# Substitution by substitution: a minibinder for dual specificity protein phosphatase 23

The target is dual specificity protein phosphatase 23 from Scleractinia.

Target sequence: MPPTNFSWFITDRIAALGLPSSRADIEFLCSIGVKQLISLTESRPSLHGCQLTPVHIPIEDMTPPTIEQVNEFLSVTELAYLKEEAVAVHCMYGLGRVGTMLACYLVKTTHCSALEAISIVRRKRPGSIETQQQEKLVQEFSASLRSRPDQTI

Starting minibinder: MSRSTRRRILRILEEIFEILEEFADTEEDYKQLPFRRRRLRRLQKYLNKNNDDEESNEDLQRILINMTPAIIEFIYRVIRRLFQ

Predicted starting complex, target first:
């Protein structure tokens, strides 16, 4: 039985879910090839007897991540992609905080607009990105990529 | 709609889920009902902490609309069981 609100956002690359609360939930993630579990909850979940590498990026419920936290999330996903390893990302319900990170992932990796990224995430995971502050963060992240100064000219 | 009315509606919904938990009888029910009740409780906290502004009300509306199908489906199941 999959964990609550589980789905692949990108098949065999990025899985999304609500809080994994049992050994069976963790064992399920291992069984489908997930190597890293990115936890966005304020407290770490317990990872008992499993092969998952924990990554903790704590975000207050109903609030957006910081841009720094988005970049941390993206760095983990980029490294995992290069290793051909799947990651899972979760919050309490797998909707607000998770959805915000996934939208930022799409903005970075596909160069779509913030609004298009939000729309795609909400279509794939209905109810994602729960607050307008979270939506505004995706827009802020998108804008920061377009206005990012050249480091050297 | 006033903030006090919205708060009352959220309390009523939470109480409905407290009652519905007494009728949980599947592994999915035991897993899902506490999740849904806690989600409603966090909306009460969100409403209590925020002014009655347009942005916060739109967030609340979106979240409640997203939860509505699950709430209705479960109420329907309980009602059917009352006649068995």
């Amino acid at each position: 039985m999959p964990p609550t609100n589980f789905s692949w956002f990108i098949t065999d690359r990025i899985a999304a879910l609500g809080l994994p609360s049992s050994r069976a939930d963790i064992e399920f993630l291992c069984s489908i090839g997930v190597k890293q579990l990115i936890s966005l909850t304020e407290s770490r979940p317990s990872l008992h007897g499993c092969q998952l590498t924990p990554v903790h990026i704590p975000i207050e419920d109903m609030t957006p991540p910081t841009i720094e936290q988005v970049n941390e999330f993206l760095s983990v996903t980029e490294l995992a992609y290069l290793k051909e390893e799947a990651v899972a990302v979760h919050c309490m319900y797998g909707l607000g905080r998770v959805g915000t990170m996934l939208a930022c992932y799409l903005v970075k990796t596909t160069h779509c607009s913030a609004l298009e990224a939000i729309s795609i995430v909400r279509r794939k995971r209905p109810g994602s990105i729960e607050t307008q502050q979270q939506e505004k963060l995706v827009q802020e992240f998108s804008a920061s990529l377009r206005s990012r100064p050249d480091q050297t000219i | 709609m006033s903030r006090s009315t919205r708060r009352r509606i959220l309390r009523i919904l939470e109480e409905i889920f407290e009652i519905l938990e007494e009728f949980a009888d599947t592994e999915e029910d035991y897993k899902q009902l506490p999740f849904r009740r806690r989600r409603l409780r966090r909306l009460q906290k969100y409403l209590n902490k925020n002014n009655d502004d347009e942005e916060s009300n739109e967030d609340l509306q979106r979240i409640l609309i997203n939860m509505t199908p699950a709430i209705i489906e479960f109420i329907y199941r309980v009602i059917r069981r009352l006649f068995q």

Every structure and every change in binding described here comes from computation, with nothing measured.

## Round 1: Arg39Glu and Glu55Ile

The binder's Arg39, in helix 2, lies against the target's Tyr93 and forms a salt bridge with its Glu130. Glu55, in binder helix 3, touches the target's Gln132 and pairs with its Lys136.

The modelled interaction gets weaker, so the starting design remains the reference, the best design so far. The variant cannot be placed reliably on the target. Losing either charge pair could explain this.

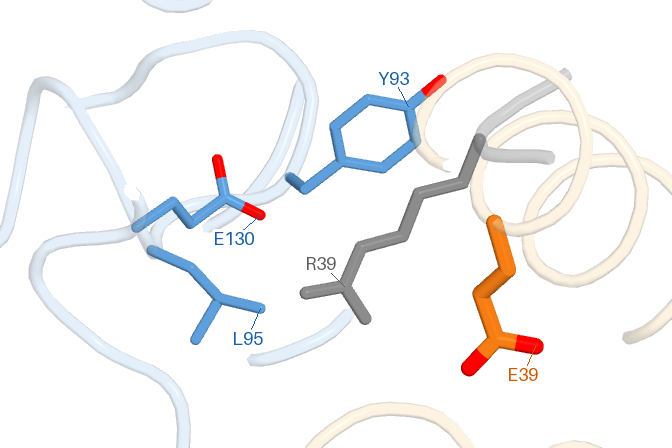
Arg39Glu overlaid on the earlier pose, with the old side chain gray, the new one orange, and target Tyr93, Leu95 and Glu130 blue. Here and below, any dashes link polar atoms that lie close in one sampled model; a bond that most other predictions lack is treated as absent in the text.

## Round 2: Lys31His and Glu55Asp

Lys31, in binder helix 2, makes a salt bridge with the target's Asp25, while Glu55 makes its own with Lys136.

Together, these substitutions are predicted to diminish binding and are dropped. No dependable pose emerges. Histidine is mostly uncharged and aspartate is shorter than glutamate, so both bridges may suffer.

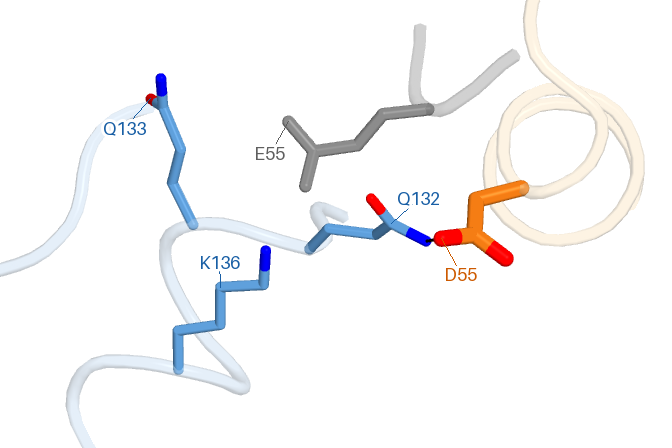
Glu55Asp beside target Gln132, Gln133 and Lys136.

## Round 3: Lys31Gln and Phe35Leu

Along with Lys31, the partner of target Asp25, this round changes binder Phe35, which rests against the target's Thr4 and Tyr93.

Predicted binding weakens, and the reference stands. The variant's position is uncertain, perhaps because glutamine lacks a charge and leucine offers less surface than an aromatic ring.

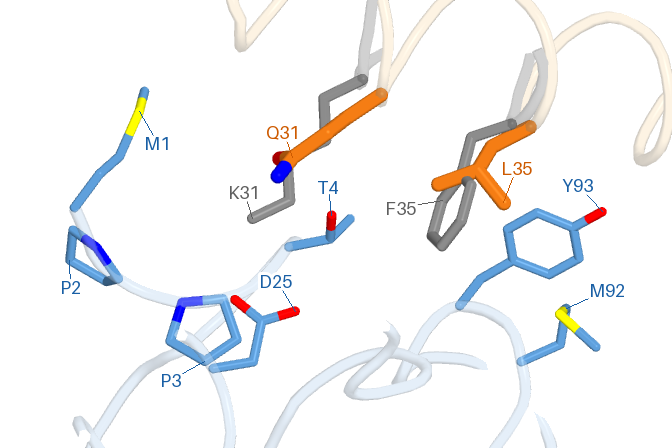
Phe35Leu and Lys31Gln with target residues including Thr4, Asp25, Met92 and Tyr93.

## Round 4: Glu27Lys and Arg62Ser

Binder Glu27 touches the target's Met1. Arg62, in helix 3, hydrogen-bonds to the backbone of target Glu130 but sits near the like-charged Arg122.

The modelled interaction is weaker, and neither substitution stays. Without a trustworthy pose, the cause is open: serine would remove the repulsion, but is probably too short to keep the hydrogen bond.

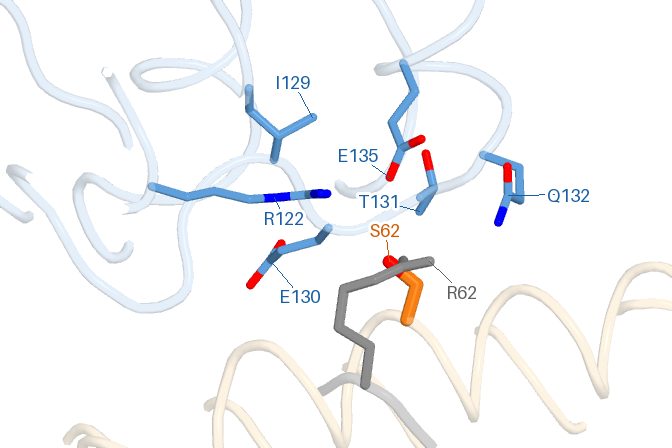
Arg62Ser near target Arg122, Glu130 and Glu135.

## Round 5: Tyr46Arg

Tyr46, in binder helix 2, leans on the target's Met62.

Arginine here is predicted to boost binding greatly, and the variant becomes the reference. Arg46 keeps the Met62 contact and adds a hydrogen bond to target Gln133, a job suited to its long stem and polar tip.

The pose also shifts. The binder gives up contacts with the target's Met1, Thr4 and Asp25, while Phe35 gains target Met92, Arg36 reaches Tyr93, and Arg39 pairs with Asp61. This reseating may matter as much as the new hydrogen bond.

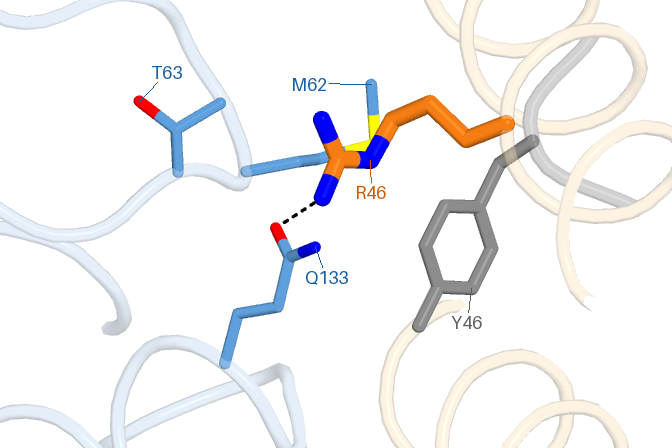
Tyr46Arg with target Met62, Thr63 and Gln133, the old binder overlaid on the new pose.

## Round 6: Glu58Gln

Glu58, in binder helix 3, hydrogen-bonds to the target's Gln132.

The modelled interaction gets much weaker, so Glu58 stays. The variant finds no convincing placement. Since glutamine is nearly the same size, the negative charge, or glutamate's strength as a hydrogen-bond acceptor, probably matters.

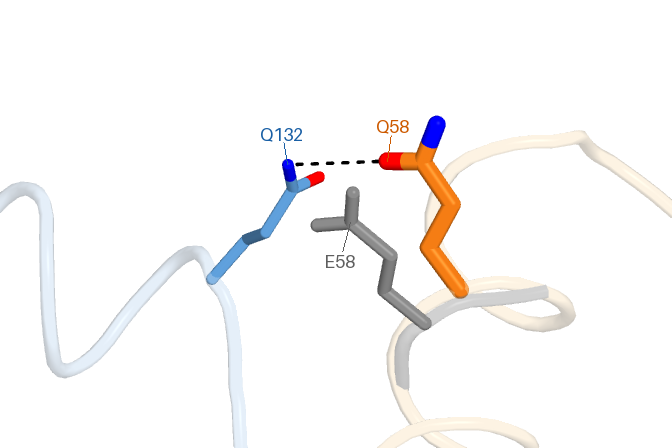
Glu58Gln next to target Gln132.

## Round 7: Arg42Asp and Asn66Asp

Binder Arg42 pairs with the target's Glu42 and touches its Met62. Binder Asn66 lies against target Leu95 and Gly127, hydrogen-bonding to the Gly127 backbone and to Glu130.

Predicted binding falls sharply, and the pair is discarded. The pose is unresolved, but both substitutions would put negative charge near target glutamates, making repulsion a plausible cause.

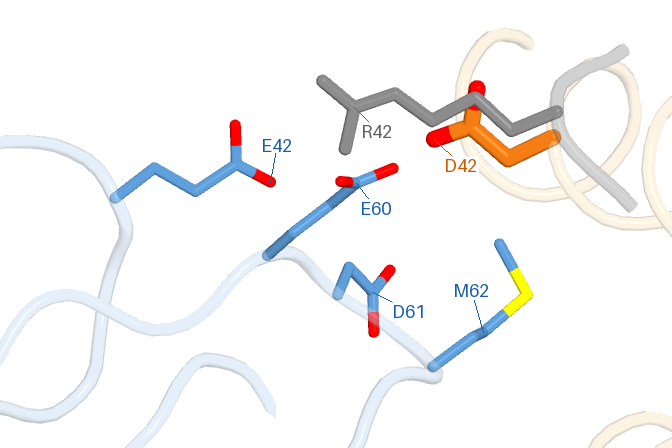
Arg42Asp overlaid on the earlier pose, with target Glu42, Glu60, Asp61 and Met62.

## Round 8: Gln32Ile and Arg46Gln

Binder Gln32 only grazes the target's Tyr93, whereas Arg46 contacts its Met62 and Gln133.

The result is a much weaker modelled interaction, leaving the reference unchanged. Ile32 merely brushes target Leu19 and Met92, and Gln46 has no lasting contact. Binder Arg36 also loses Tyr93, and Arg42 and Arg62 lose their bridges to target Glu42 and Glu135. Glutamine may be too short at 46, though Ile32 could contribute.

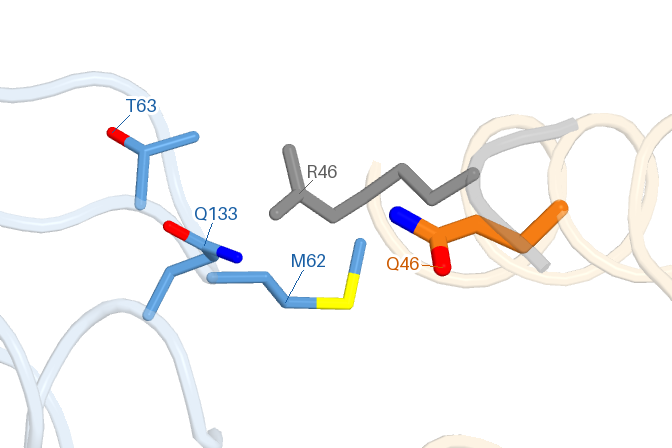
Arg46Gln with target Met62, Thr63 and Gln133.

## Round 9: Arg36His and Ala70Phe

Arg36, in binder helix 2, rests on the target's Tyr93. Ala70, in helix 3, makes no consistent target contact.

The modelled interaction gets stronger, and both substitutions enter the reference. His36 touches Tyr93 and hydrogen-bonds to it, while Phe70 meets target Thr4 and Tyr93. Binder Asn66 and Met67 also reach Tyr93, although Arg62 loses its bridge to target Glu135. Surrounding the tyrosine more fully likely helps, but neither substitution can be credited alone.

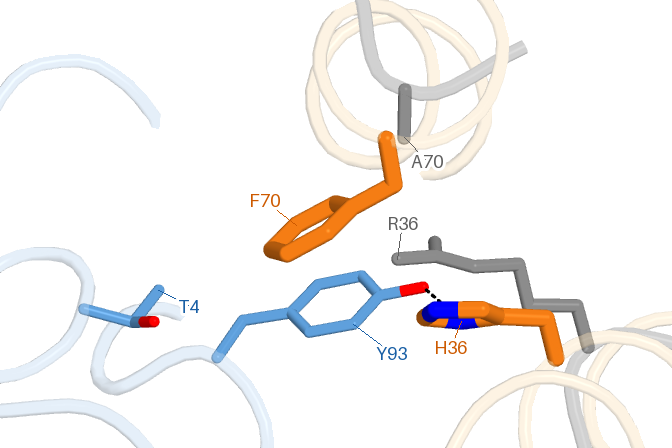
Arg36His and Ala70Phe with target Thr4 and Tyr93.

## Round 10: Arg42Gln and Glu55Lys

Binder Arg42 and Glu55 form salt bridges with the target's Glu42 and Lys136, respectively, and Glu55 also touches Gln132.

This combination is predicted to diminish binding severely and is set aside. No reliable complex emerges. Gln42 cannot supply a charge, and Lys55 would face another lysine, so either could be responsible.

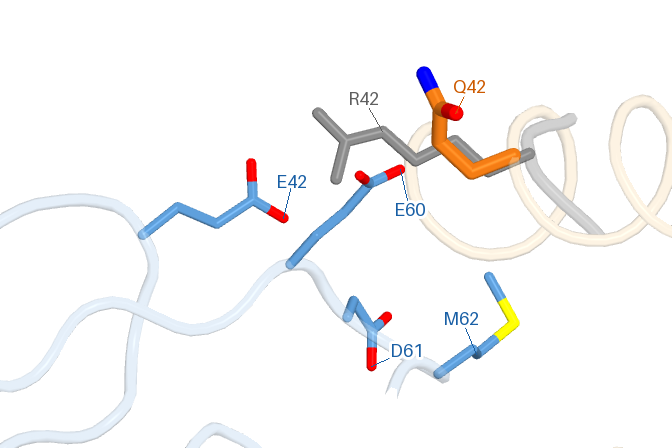
Arg42Gln overlaid on the earlier pose, beside target Glu42, Glu60, Asp61 and Met62.

## Round 11: Arg42Lys and Ser56Ala

The binder's Arg42 pairs with the target's Glu42, while Ser56, in helix 3, has no regular target partner.

These substitutions are predicted to boost binding, giving a new reference. Lys42 pairs with target Glu60 instead and touches Met62. Binder Gln32 settles against Tyr93 and Arg62 regains Glu135, while Arg39, Arg46 and Ile63 lose packing against target Tyr93, Met62 and Glu130, respectively.

Unlike aspartate or glutamine, lysine preserves the positive charge facing this acidic patch. Ala56 stays clear of the target but might steady its helix.

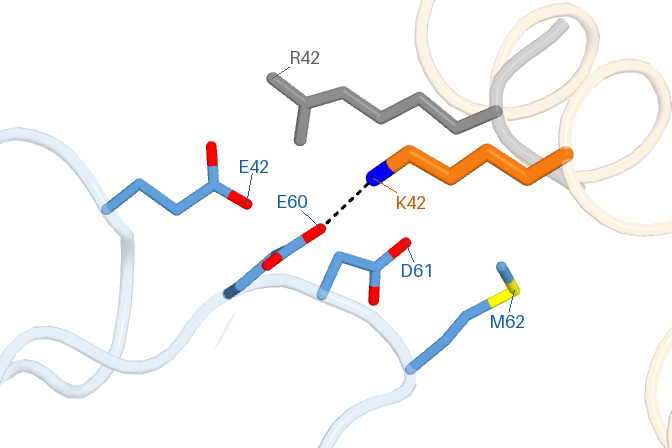
Arg42Lys among target Glu42, Glu60, Asp61 and Met62.

## Round 12: Arg39Gln

Binder Arg39 now bridges the target's Asp61 and Glu130 and lies against its Met62.

With glutamine, the modelled interaction gets far weaker, so arginine stays. The variant has no dependable pose. A shorter, neutral side chain cannot replace two salt bridges, which suggests that positive charge here anchors the binder, consistent with round 1.

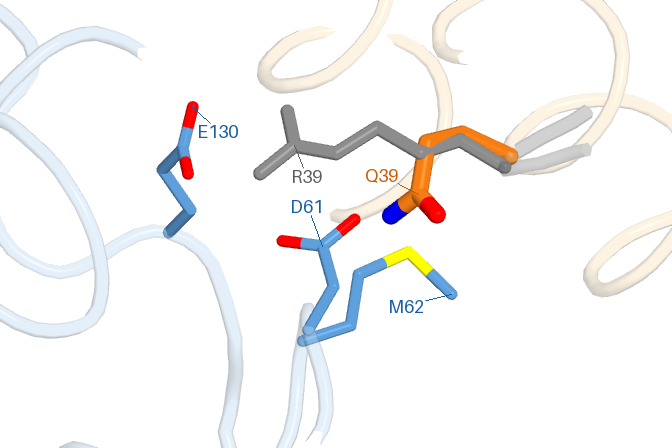
Arg39Gln overlaid on the earlier pose, with target Asp61, Met62 and Glu130.

## Round 13: Gln32Ile and Phe35His

Binder Gln32 touches the target's Met92 and Tyr93 and hydrogen-bonds to the latter. Phe35 sits against both residues and target Asp61.

A large drop in predicted binding rules out the pair. Ile32 keeps only Met92. His35 retains all three neighbors and hydrogen-bonds to Asp61, and binder Glu28 and Arg39 pick up target Ser21 and Tyr93. Added contacts apparently do not offset losing Gln32's hold on Tyr93, making position 35 more polar, or both.

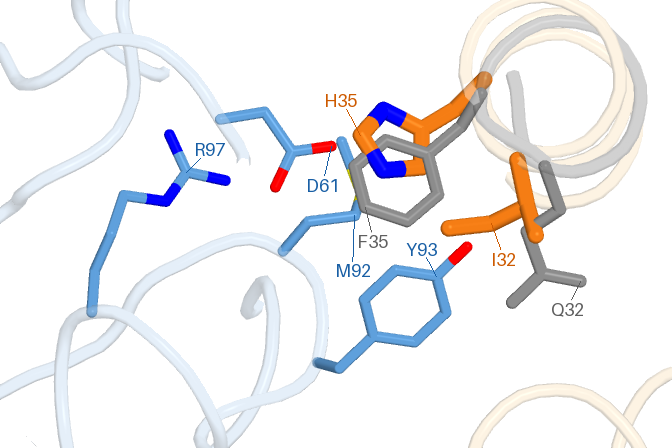
Phe35His and Gln32Ile with target Asp61, Met92, Tyr93 and Arg97.

## Round 14: Glu55Val

Binder Glu55 still touches the target's Gln132 and pairs with its Lys136.

Valine is predicted to diminish binding and is not kept. It touches Gln132 but cannot form the salt bridge. Contacts along binder helix 2 also rearrange, with Gln32 losing target Met92 and Tyr93 as other residues gain partners. Alongside the isoleucine, aspartate and lysine variants, this suggests that position 55 needs both negative charge and reach.

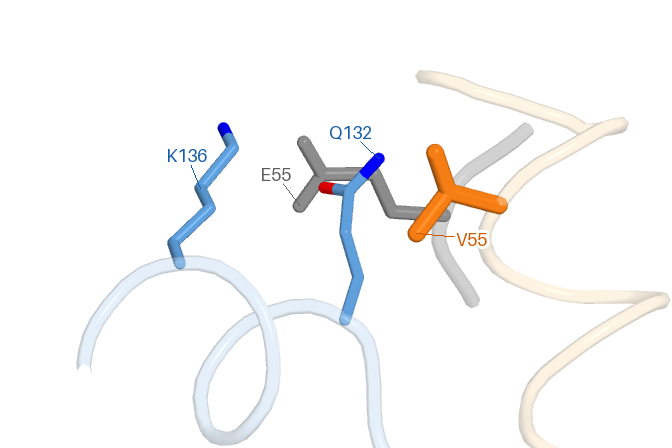
Glu55Val beside target Gln132 and Lys136.

## Round 15: Lys31Arg and Leu47Phe

Binder Lys31 now just skims the target's Leu19 and Met92. Leu47, also in helix 2, has no persistent target contact.

The modelled interaction strengthens, and this variant takes over as the reference. Arg31 lies against Leu19 and Met92 and hydrogen-bonds to target Ser21, while binder Gln32 lets go of Met92. Arginine's broad, flat tip plausibly suits both packing and hydrogen bonding. Phe47 stays off the target, so contacts cannot reveal its share.

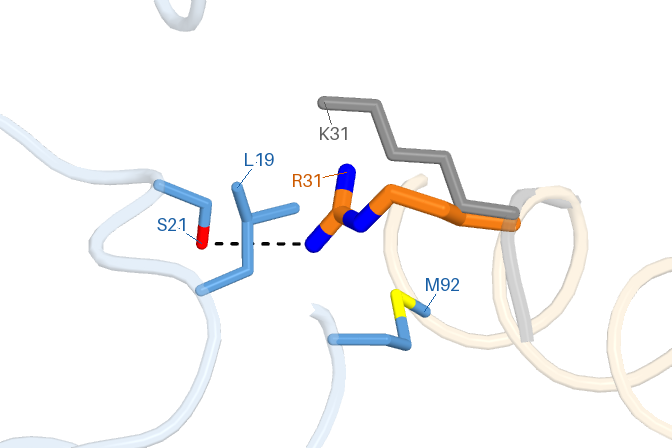
Lys31Arg with target Leu19, Ser21 and Met92.

## Round 16: Asn50Ala and Met67Asn

Neither Asn50, in a binder loop, nor Met67, in helix 3, consistently touches the target in the reference.

Predicted binding is far weaker, and both substitutions are dropped. The variant cannot be positioned reliably. Interface contacts do not explain this, though the binder's own fold might be disturbed.

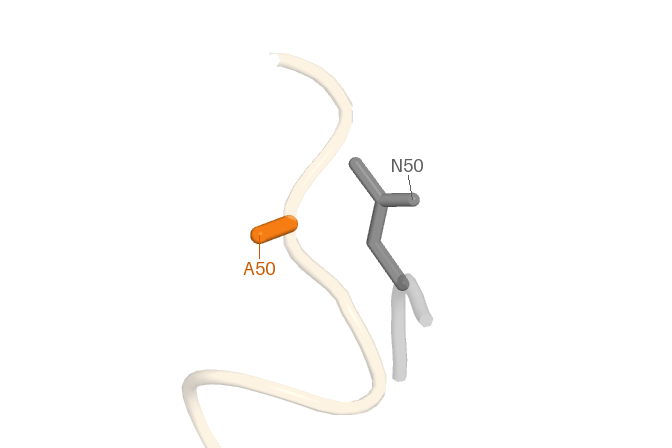
Asn50Ala overlaid on the earlier pose, with no target residue close enough to draw.

## Round 17: Phe35Leu

The ring of binder Phe35 spans the target's Asp61, Met92 and Tyr93.

Leucine makes the modelled interaction weaker, so phenylalanine remains. Leu35 keeps only Met92, although binder Arg39 gains a contact with Tyr93. Hydrophobicity alone seems insufficient, and the site probably needs the breadth of a ring.

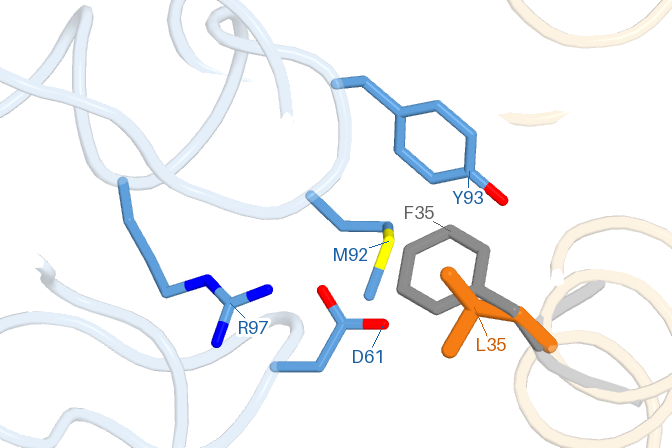
Phe35Leu with target Asp61, Met92, Tyr93 and Arg97.

## Round 18: Glu58Asp and Asp59Ala

Binder Glu58 touches and hydrogen-bonds to the target's Gln132. Its neighbor Asp59 rests on target Thr131 and hydrogen-bonds to the Gln132 backbone.

The pair is predicted to diminish binding substantially, and the reference holds. Asp58 sits near the like-charged target Glu135, while Ala59 makes only glancing contact with Glu130 and Thr131. Both hydrogen bonds disappear, which likely explains the decline.

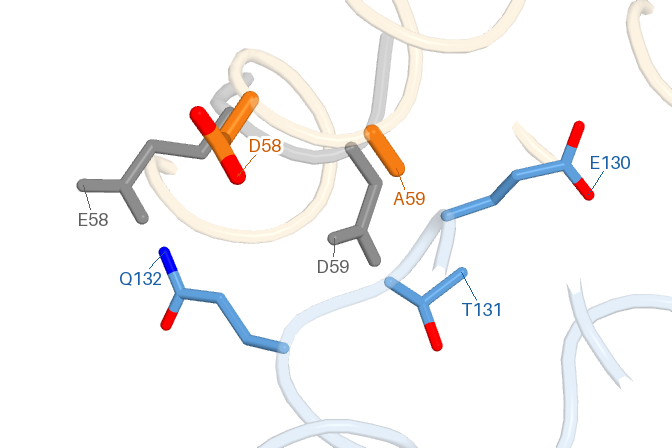
Asp59Ala and Glu58Asp with target Glu130, Thr131 and Gln132.

## The best design

The round 15 design is best overall, with much stronger predicted binding than the start and a confidently modelled interface. It carries Lys31Arg, Arg36His, Arg42Lys, Tyr46Arg, Leu47Phe, Ser56Ala and Ala70Phe.

Final sequence: MSRSTRRRILRILEEIFEILEEFADTEEDYRQLPFHRRRLRKLQKRFNKNNDDEEANEDLQRILINMTPFIIEFIYRVIRRLFQ

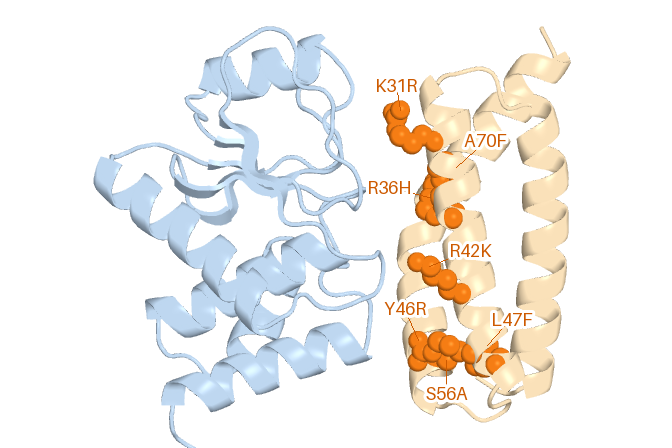
The whole final complex, target pale blue and binder pale orange, with side chains that differ from the start as orange spheres.

## What this target wants

On binder helix 2, the predictions favor a broad, nonpolar ring at 35 against the target's Met92 and Tyr93, flanked by hydrogen-bonding Gln32 and His36. Arg31 extends this patch to target Leu19 and Ser21. Positive side chains suit the target's acidic loops, with Arg39 bridging Asp61 and Glu130 and Lys42 meeting Glu60. Binder Leu43 and Ile63 cover target Met62. Arginine is also favored at 46, although its early contacts, like those of Phe70, are not steady features of the final interface.

On helix 3, the predictions favor glutamates at 55 and 58 and aspartate at 59, facing the target's Thr131, Gln132 and Lys136. Binder Arg62 pairs with target Glu135, and Asn66 hydrogen-bonds to Gly127 and Glu130.

They argue against removing or reversing the charges at 39, 42, 55 and 58, shrinking the side chain at 35, and assuming that residues without target contacts are free to change. The evidence is clearest at 35, 39, 46, 55 and 58, where substitutions are tested alone.